The starting design is a 65-residue minibinder with three helices, and it rests the first and third against the strands and neighbouring loops of its target, the molybdopterin synthase sulfur carrier subunit from Acidobacteriota. All structures and binding outcomes described here are computational predictions, not measurements.

Target sequence: MIKVWMHQMFLAGSKKADSDLGLETDSELSLGQLLEEVCEGDEALLFKLMDEQKNLRPHVNIFIGTKNCRGLGGIDSNVSSGDEVSIFPSLSGG

Starting design: SPDTPDERQGKAMLKFLKTMENIKKGEASKKEVEDIIKELFAAFSEEEAQLLVDDLMAELEKAAQ

The predicted pose of the binder on its target:
């Protein structure tokens, strides 16, 4: 399982009520694929995280374990079973 | 060598997530909660840290019911 935690500010107005999300997988995914999977059925939520060109929005801060995804490959960063992903707003200009 | 700002934030986030899990289980100590609040304000801007603390406090309130 990939554990995903999403700050409740993103969930405001969403059909999802729980900040704790997750994905059972045996394979490695890109971060962009992970976001599409955990937001499946809620395109408005996905659009808060990525634009229509699948670029990560500037105010969205994502850590894969202890590493900021922007210091890795951004939405192309790899995630796999056992990873913990956190998603929250950033004002630091990240 | 000392952590970079991003590494400090990432470490704080993992501890935050563990504390949230412990709160849901009824296993978080008062000291653990106080420690993570201090660490969040040390690692993030005041506004960002407050957003995370708000979620932490909401989880504590939920667990107390």
């Amino acid at each position: 399982m990939i554990k995903v935690w999403m700050h409740q500010m993103f969930l405001a107005g969403s059909k999802k009520a729980d900040s704790d999300l997750g994905l059972e997988t045996d394979s490695e995914l890109s971060l962009g694929q992970l976001l599409e999977e955990v937001c499946e059925g809620d395109e408005a939520l996905l659009f808060k995280l990525m634009d229509e060109q699948k670029n990560l929005r500037p105010h969205v801060n994502i850590f894969i374990g202890t590493k900021n995804c922007r210091g890795l490959g951004g939405i192309d960063s790899n995630v796999s079973s056992g990873d913990e992903v956190s998603i929250f707003p950033s004002l630091s200009g990240g | 060598s000392p952590d970079t700002p991003d590494e400090r934030q990432g470490k704080a986030m993992l501890k935050f997530l563990k504390t949230m899990e412990n709160i849901k289980k009824g296993e978080a100590s008062k000291k653990e909660v106080e420690d993570i609040i201090k660490e969040l304000f040390a690692a993030f801007s005041e506004e960002e840290a407050q957003l995370l603390v708000d979620d932490l406090m909401a989880e504590l309130e939920k667990a107390a019911q």

From the binder's first helix, M13, F16 and L17 gather around target W5, while E21 and K24 form salt bridges with target K3 and D20, respectively. In its third helix, L52 lies against target W5 and F88, and E47, E48, L51 and D55 meet the target stretches from W5 to M9 and from S90 to L91. Mutations always refer to the binder, and target residues are marked as such.

## Round 1: E47S

E47S leaves predicted affinity about the same. The glutamate rests against target L91, which the shorter serine hardly reaches, and binder L51 picks up a contact with target P89. The contact at position 47 seems dispensable, but the mutation brings no advantage and is not kept.

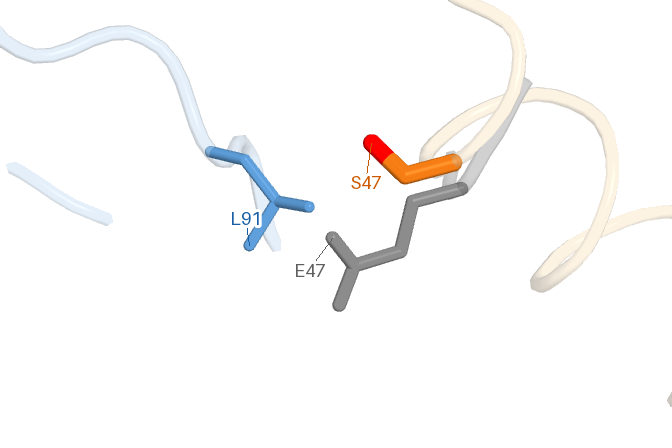
E47S beside target L91, with the old side chain in gray, the new one in orange and the target in blue. Each close-up shows one of several predicted models, with close polar atoms joined by dashes; a bond that most other predictions lack is treated as absent in the text.

## Round 2: D6Q+L17W

D6Q+L17W is predicted to impair binding. Where leucine touched only target W5, tryptophan also reaches target K3, V4 and E84 and hydrogen-bonds to target S86. However, binder M13 loses target W5, position 6 loses target N68, and binder D55 loses a hydrogen bond. The large ring may displace its neighbours, though either mutation could be responsible. The starting design stays.

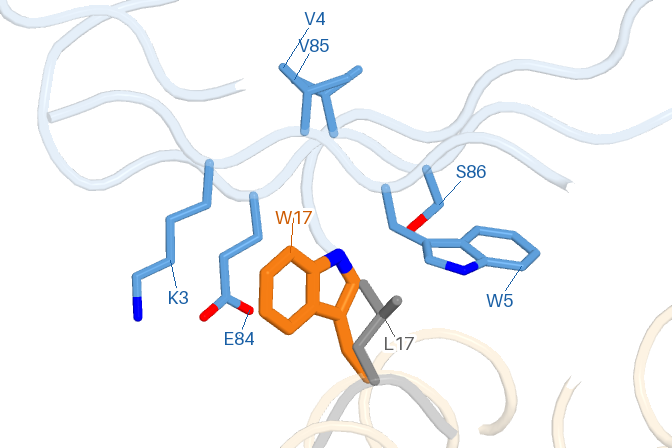
L17W among target K3, W5, E84 and S86.

## Round 3: E7I+L14M

With E7I+L14M, predicted binding hardly moves, and neither mutation is kept. Position 7 only grazes target T66 before and after. Methionine at 14 retains the leucine's contacts with target G65 and E84 but gives up target T66, apparently at little cost.

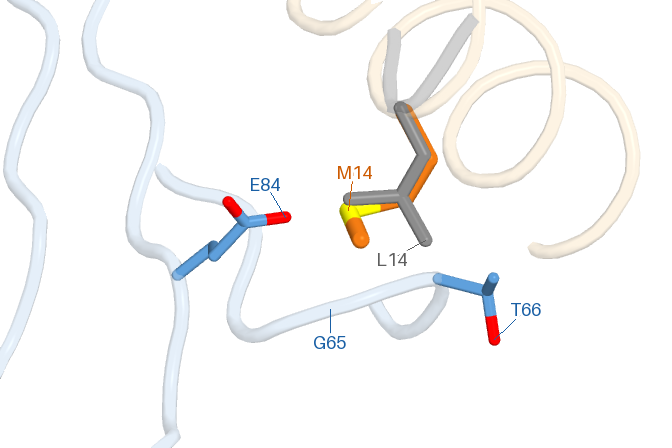
L14M near target G65, T66 and E84.

## Round 4: G10N

Predicted affinity is far lower with G10N, which is discarded. The glycine sits just at the edge of contact with target F63, G65 and T66. With asparagine, the binder cannot be placed reliably, so there are no new contacts to read. A likely explanation is that the helix passes too close to the target here to fit the added side chain.

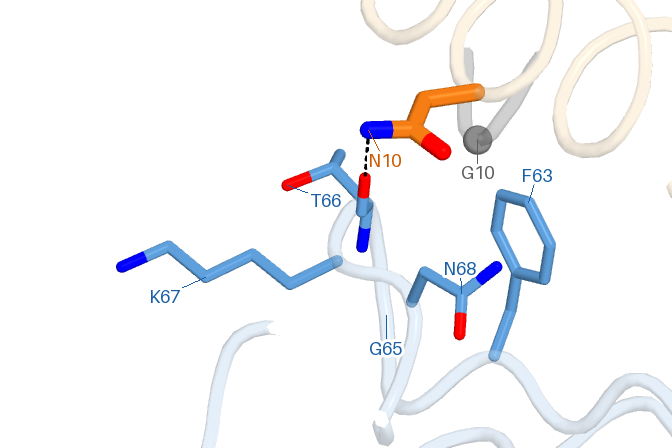
G10N beside target F63 and the stretch from G65 to N68.

## Round 5: D55A

D55A is predicted to improve binding and gives the best design so far. The aspartate lay against target W5, H7 and Q8 and hydrogen-bonded to the backbone of the last, whereas alanine touches only target W5. Meanwhile, binder M13, L17 and M20 gain contacts with target F63, S86 and W5, respectively. Burying a carboxylate means stripping away its water, which may cost more than one hydrogen bond repays. The smaller residue may also let the first helix settle closer.

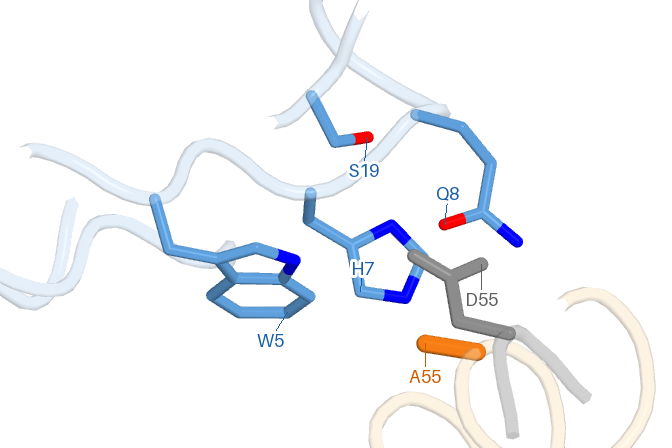
D55A with target W5, H7, Q8 and S19.

## Round 6: E47D

Added to the D55A design, E47D makes no appreciable difference to predicted affinity. Aspartate keeps the negative charge and, although one carbon shorter, still reaches target L91. The glutamate stays.

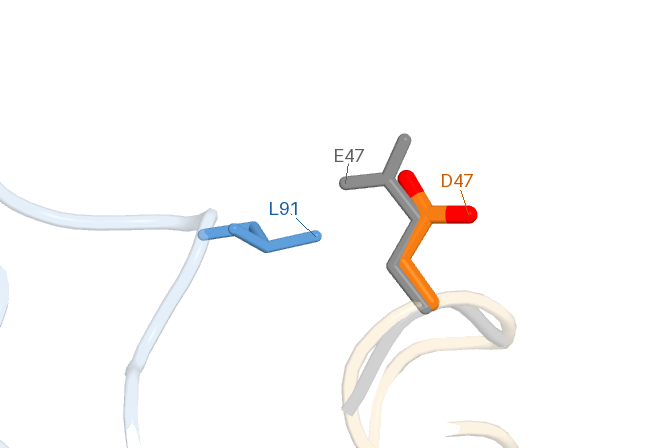
E47D next to target L91.

## Round 7: E47V+L51Q+D54Y

E47V+L51Q+D54Y lowers predicted affinity and is set aside. Valine still touches target L91, and tyrosine makes fuller contact with target Q8. Glutamine at 51 preserves the backbone hydrogen bond to target H7 and the contact with target P89, but loses the leucine's packing against target H7 and M9. That lost nonpolar contact is a plausible cause, although L51Q is not tested alone.

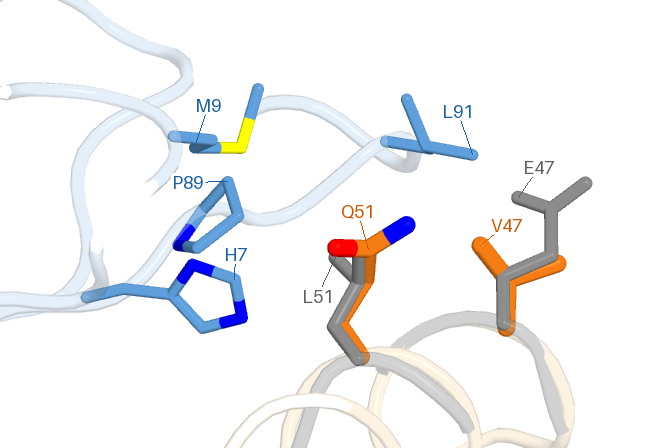
L51Q and E47V with target H7, M9, P89 and L91.

## Round 8: Q9R

Q9R is predicted to bind about as well as the best design so far and is not adopted. Both side chains lie against target F63, which suggests that their carbon stems matter more there than the charge at the tip.

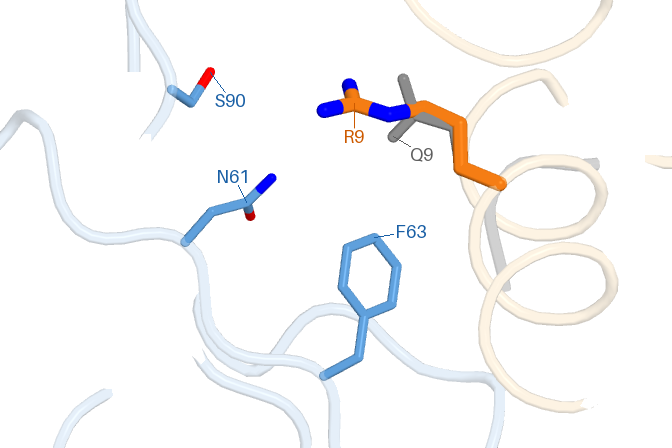
Q9R near target N61, F63 and S90.

## Round 9: L14N+E21K

Predicted affinity holds steady with L14N+E21K. Asparagine gives up the leucine's packing on target G65 and T66. Lysine trades the salt bridge with target K3 for one with target E84, while sitting near the positive charge of its former partner. These effects may be small or may cancel, and the pair is not kept.

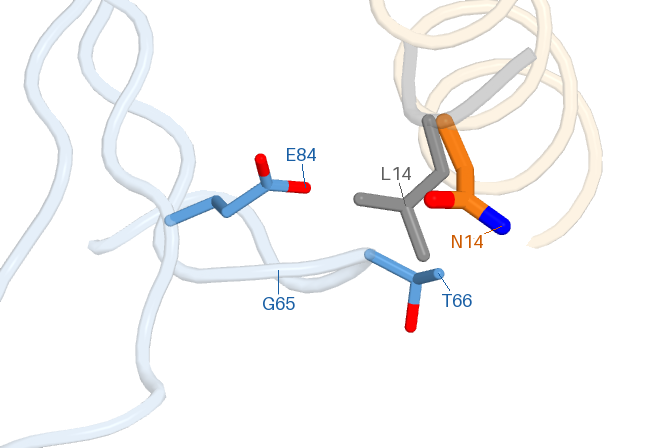
L14N beside target G65, T66 and E84.

## Round 10: E21R+A58L

Predicted affinity is higher with E21R+A58L, and both join D55A in the best design so far. Arginine switches the salt bridge from target K3 to target E84, with the same nearby repulsion that lysine met. Leucine lies against target Q8, which alanine scarcely reached, and binder K24 gains a salt bridge with target D18. The similar charge swap in round 9 brought no net gain, which hints at a role for leucine, but neither round separates its mutations.

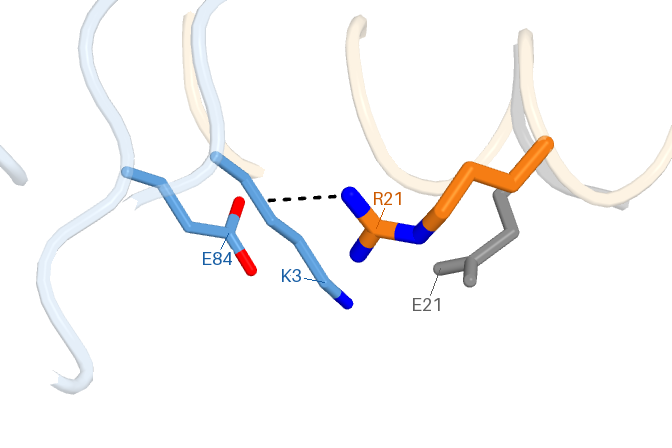
E21R with target K3 and E84.

## Round 11: L17N+R21S+E59R

L17N+R21S+E59R is predicted to improve binding, and all three are carried forward. Asparagine replaces the leucine's packing on target W5 and S86 with a hydrogen bond to that serine. Position 21 withdraws from the target, shedding both its salt bridge and its repulsion. Arginine at 59 pairs with target D20, where glutamate had no lasting partner.

Elsewhere, binder L14 loses target G65 and E84, and binder K24 loses target D18. The new polar pairings may outweigh these losses, but the credit cannot be divided among the three mutations.

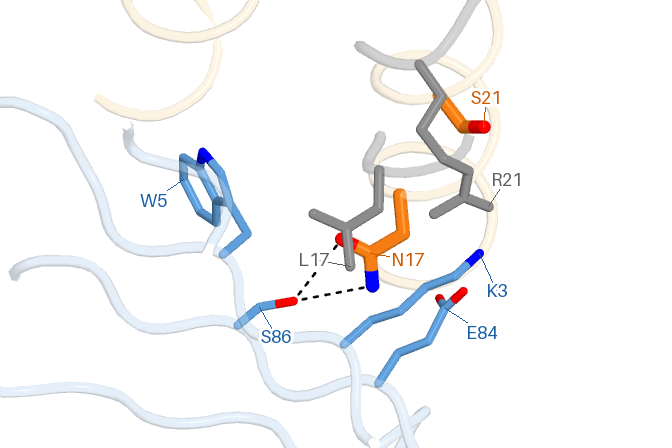
L17N and R21S with target K3, W5, E84 and S86.

## Round 12: A55E

A55E is predicted to impair binding severely, so alanine stays. Alanine touched only target W5, while glutamate also reaches target H7 and Q8 and hydrogen-bonds to both the tryptophan and the glutamine's backbone. Both acidic residues have now fared worse than alanine despite making more contacts. The site probably cannot accommodate their charge, their bulk or both.

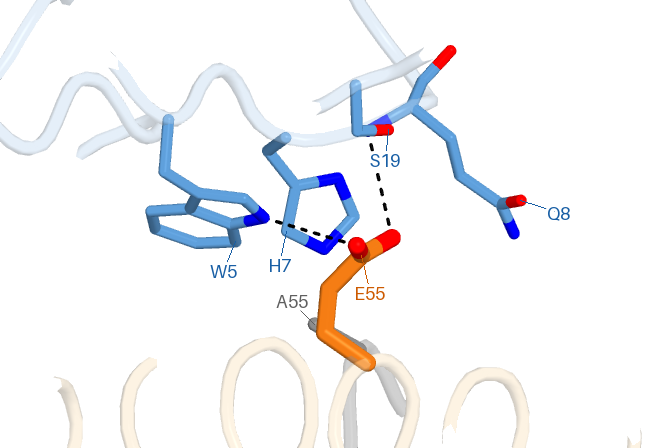
A55E among target W5, H7, Q8 and S19.

## Round 13: R8K+S21D+R59E

Predicted affinity is lower with R8K+S21D+R59E, and the set is dropped. Position 8 remains out of contact. Aspartate at 21 gains a salt bridge with target K3 but sits near the acidic target E84. At 59, the salt bridge with target D20 becomes a meeting of two negative charges. That reversal looks the likeliest cause and agrees with round 11, though S21D may contribute.

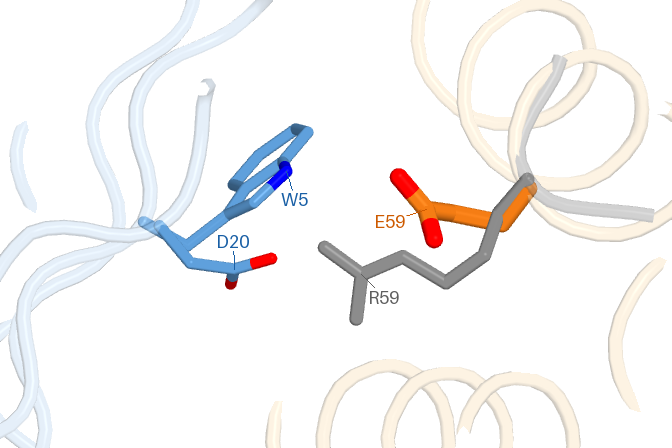
R59E near target W5 and D20.

## Round 14: E47A

E47A has essentially no effect on predicted binding and is not retained. Alanine loses most of the glutamate's contact with target L91, as serine did, again suggesting that this contact contributes little.

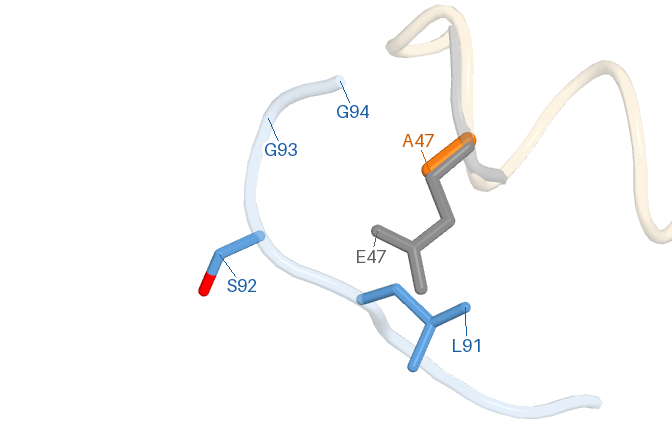
E47A beside the target stretch from L91 to G94.

## Round 15: K30P+E47Q

K30P+E47Q comes out level with the best design so far in predicted affinity, so that design stands. Position 30, in the second helix, has no lasting target contact as lysine or proline. Glutamine touches target L91 as glutamate did, so the charge appears unnecessary.

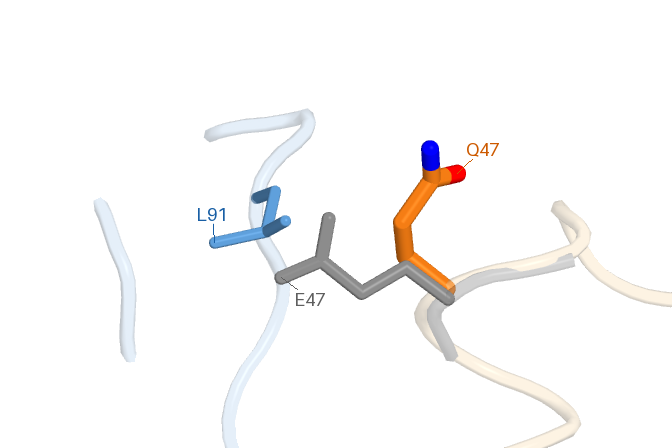
E47Q next to target L91.

## Round 16: R8A+E32Q+K62R

Predicted binding is much the same with R8A+E32Q+K62R, and none is kept. The three positions lie on different helices, and none engages the target steadily before or after, which fits the outcome.

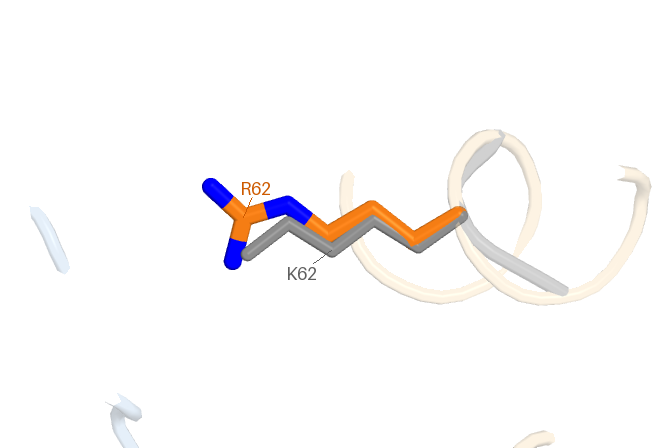
K62R, with no target residue near enough to be drawn.

## Round 17: E46K+E47A

E46K+E47A neither raises nor lowers predicted affinity appreciably, and it is left behind. Position 46 stays clear of the target with either charge. This time alanine maintains the contact with target L91, and binder L51 also reaches that residue, to no evident benefit.

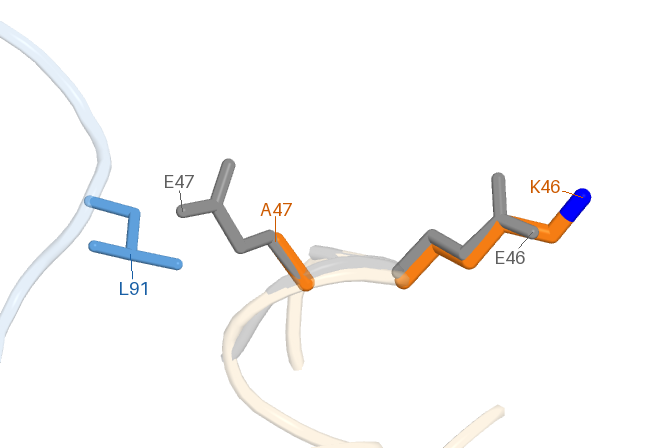
E47A and E46K with target L91.

## Round 18: E48R+L58M

E48R+L58M is predicted to impair binding and is rejected. Glutamate at 48 lay against target S90 and hydrogen-bonded to it. Arginine instead lies on target F88, and binder F44 loses its contact with that ring. Since methionine at 58 preserves the contact with target Q8, E48R is the more likely cause, though it is not isolated.

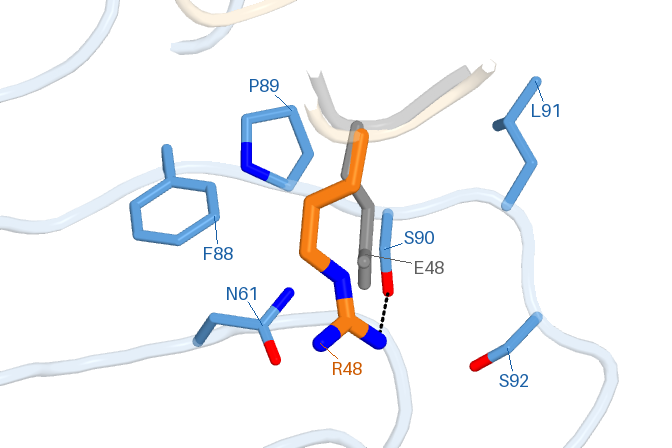
E48R near target N61 and the stretch from F88 to S92.

## Round 19: L52A

L52A gives a lower predicted affinity, so leucine stays. The leucine spans target W5 and F88, while alanine reaches only the latter. Binder E48 also leaves target S90 for a hydrogen bond to the backbone of target L91. A large nonpolar side chain seems to fill the space between the two rings and may help hold the third helix in position.

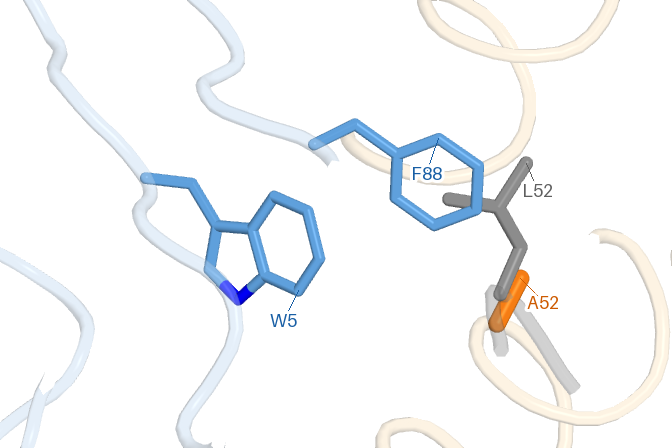
L52A with target W5 and F88.

## The final design

The best design overall is the one from round 11, which differs from the start by L17N+E21S+D55A+A58L+E59R. Its predicted affinity is far higher than that of the starting design, and its interface is modelled with confidence.

Final design: SPDTPDERQGKAMLKFNKTMSNIKKGEASKKEVEDIIKELFAAFSEEEAQLLVDALMLRLEKAAQ

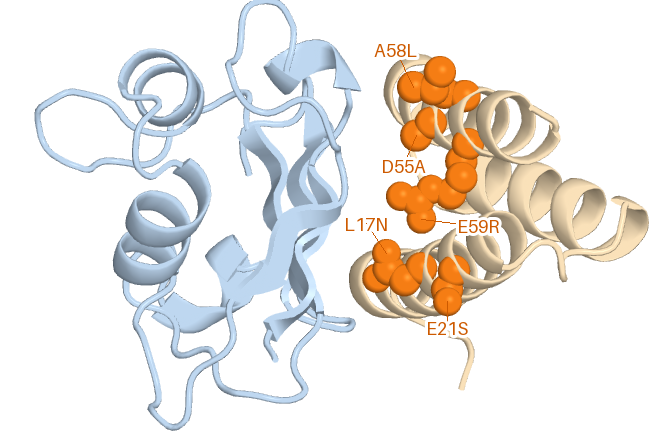
The final complex, with the target in pale blue, the binder in pale orange and the side chains that differ from the start as orange spheres.

The predictions favor a binder that covers target W5, F63 and F88 with nonpolar side chains, supplied here by M13, F16, M20, F44 and L52. Single mutations give the clearest guidance: leucine is preferred to alanine at 52, alanine to either acidic residue at 55, and glycine to asparagine at 10.

Combined mutations give more tentative support for leucine at 51 against target H7 and M9, and at 58 against target Q8. They also point to matched polar partners around the nonpolar patch: asparagine at 17 for target S86, glutamate at 48 for target S90, and arginine at 59 for target D20. Position 21 can do without a salt bridge, and position 47 accepts several side chains with little predicted effect.

The changes to avoid most are added bulk at 10 and an acidic side chain at 55, even one that makes extra hydrogen bonds. The predictions also argue against shrinking position 52 and, less firmly, against arginine at 48 or a negative charge facing target D20.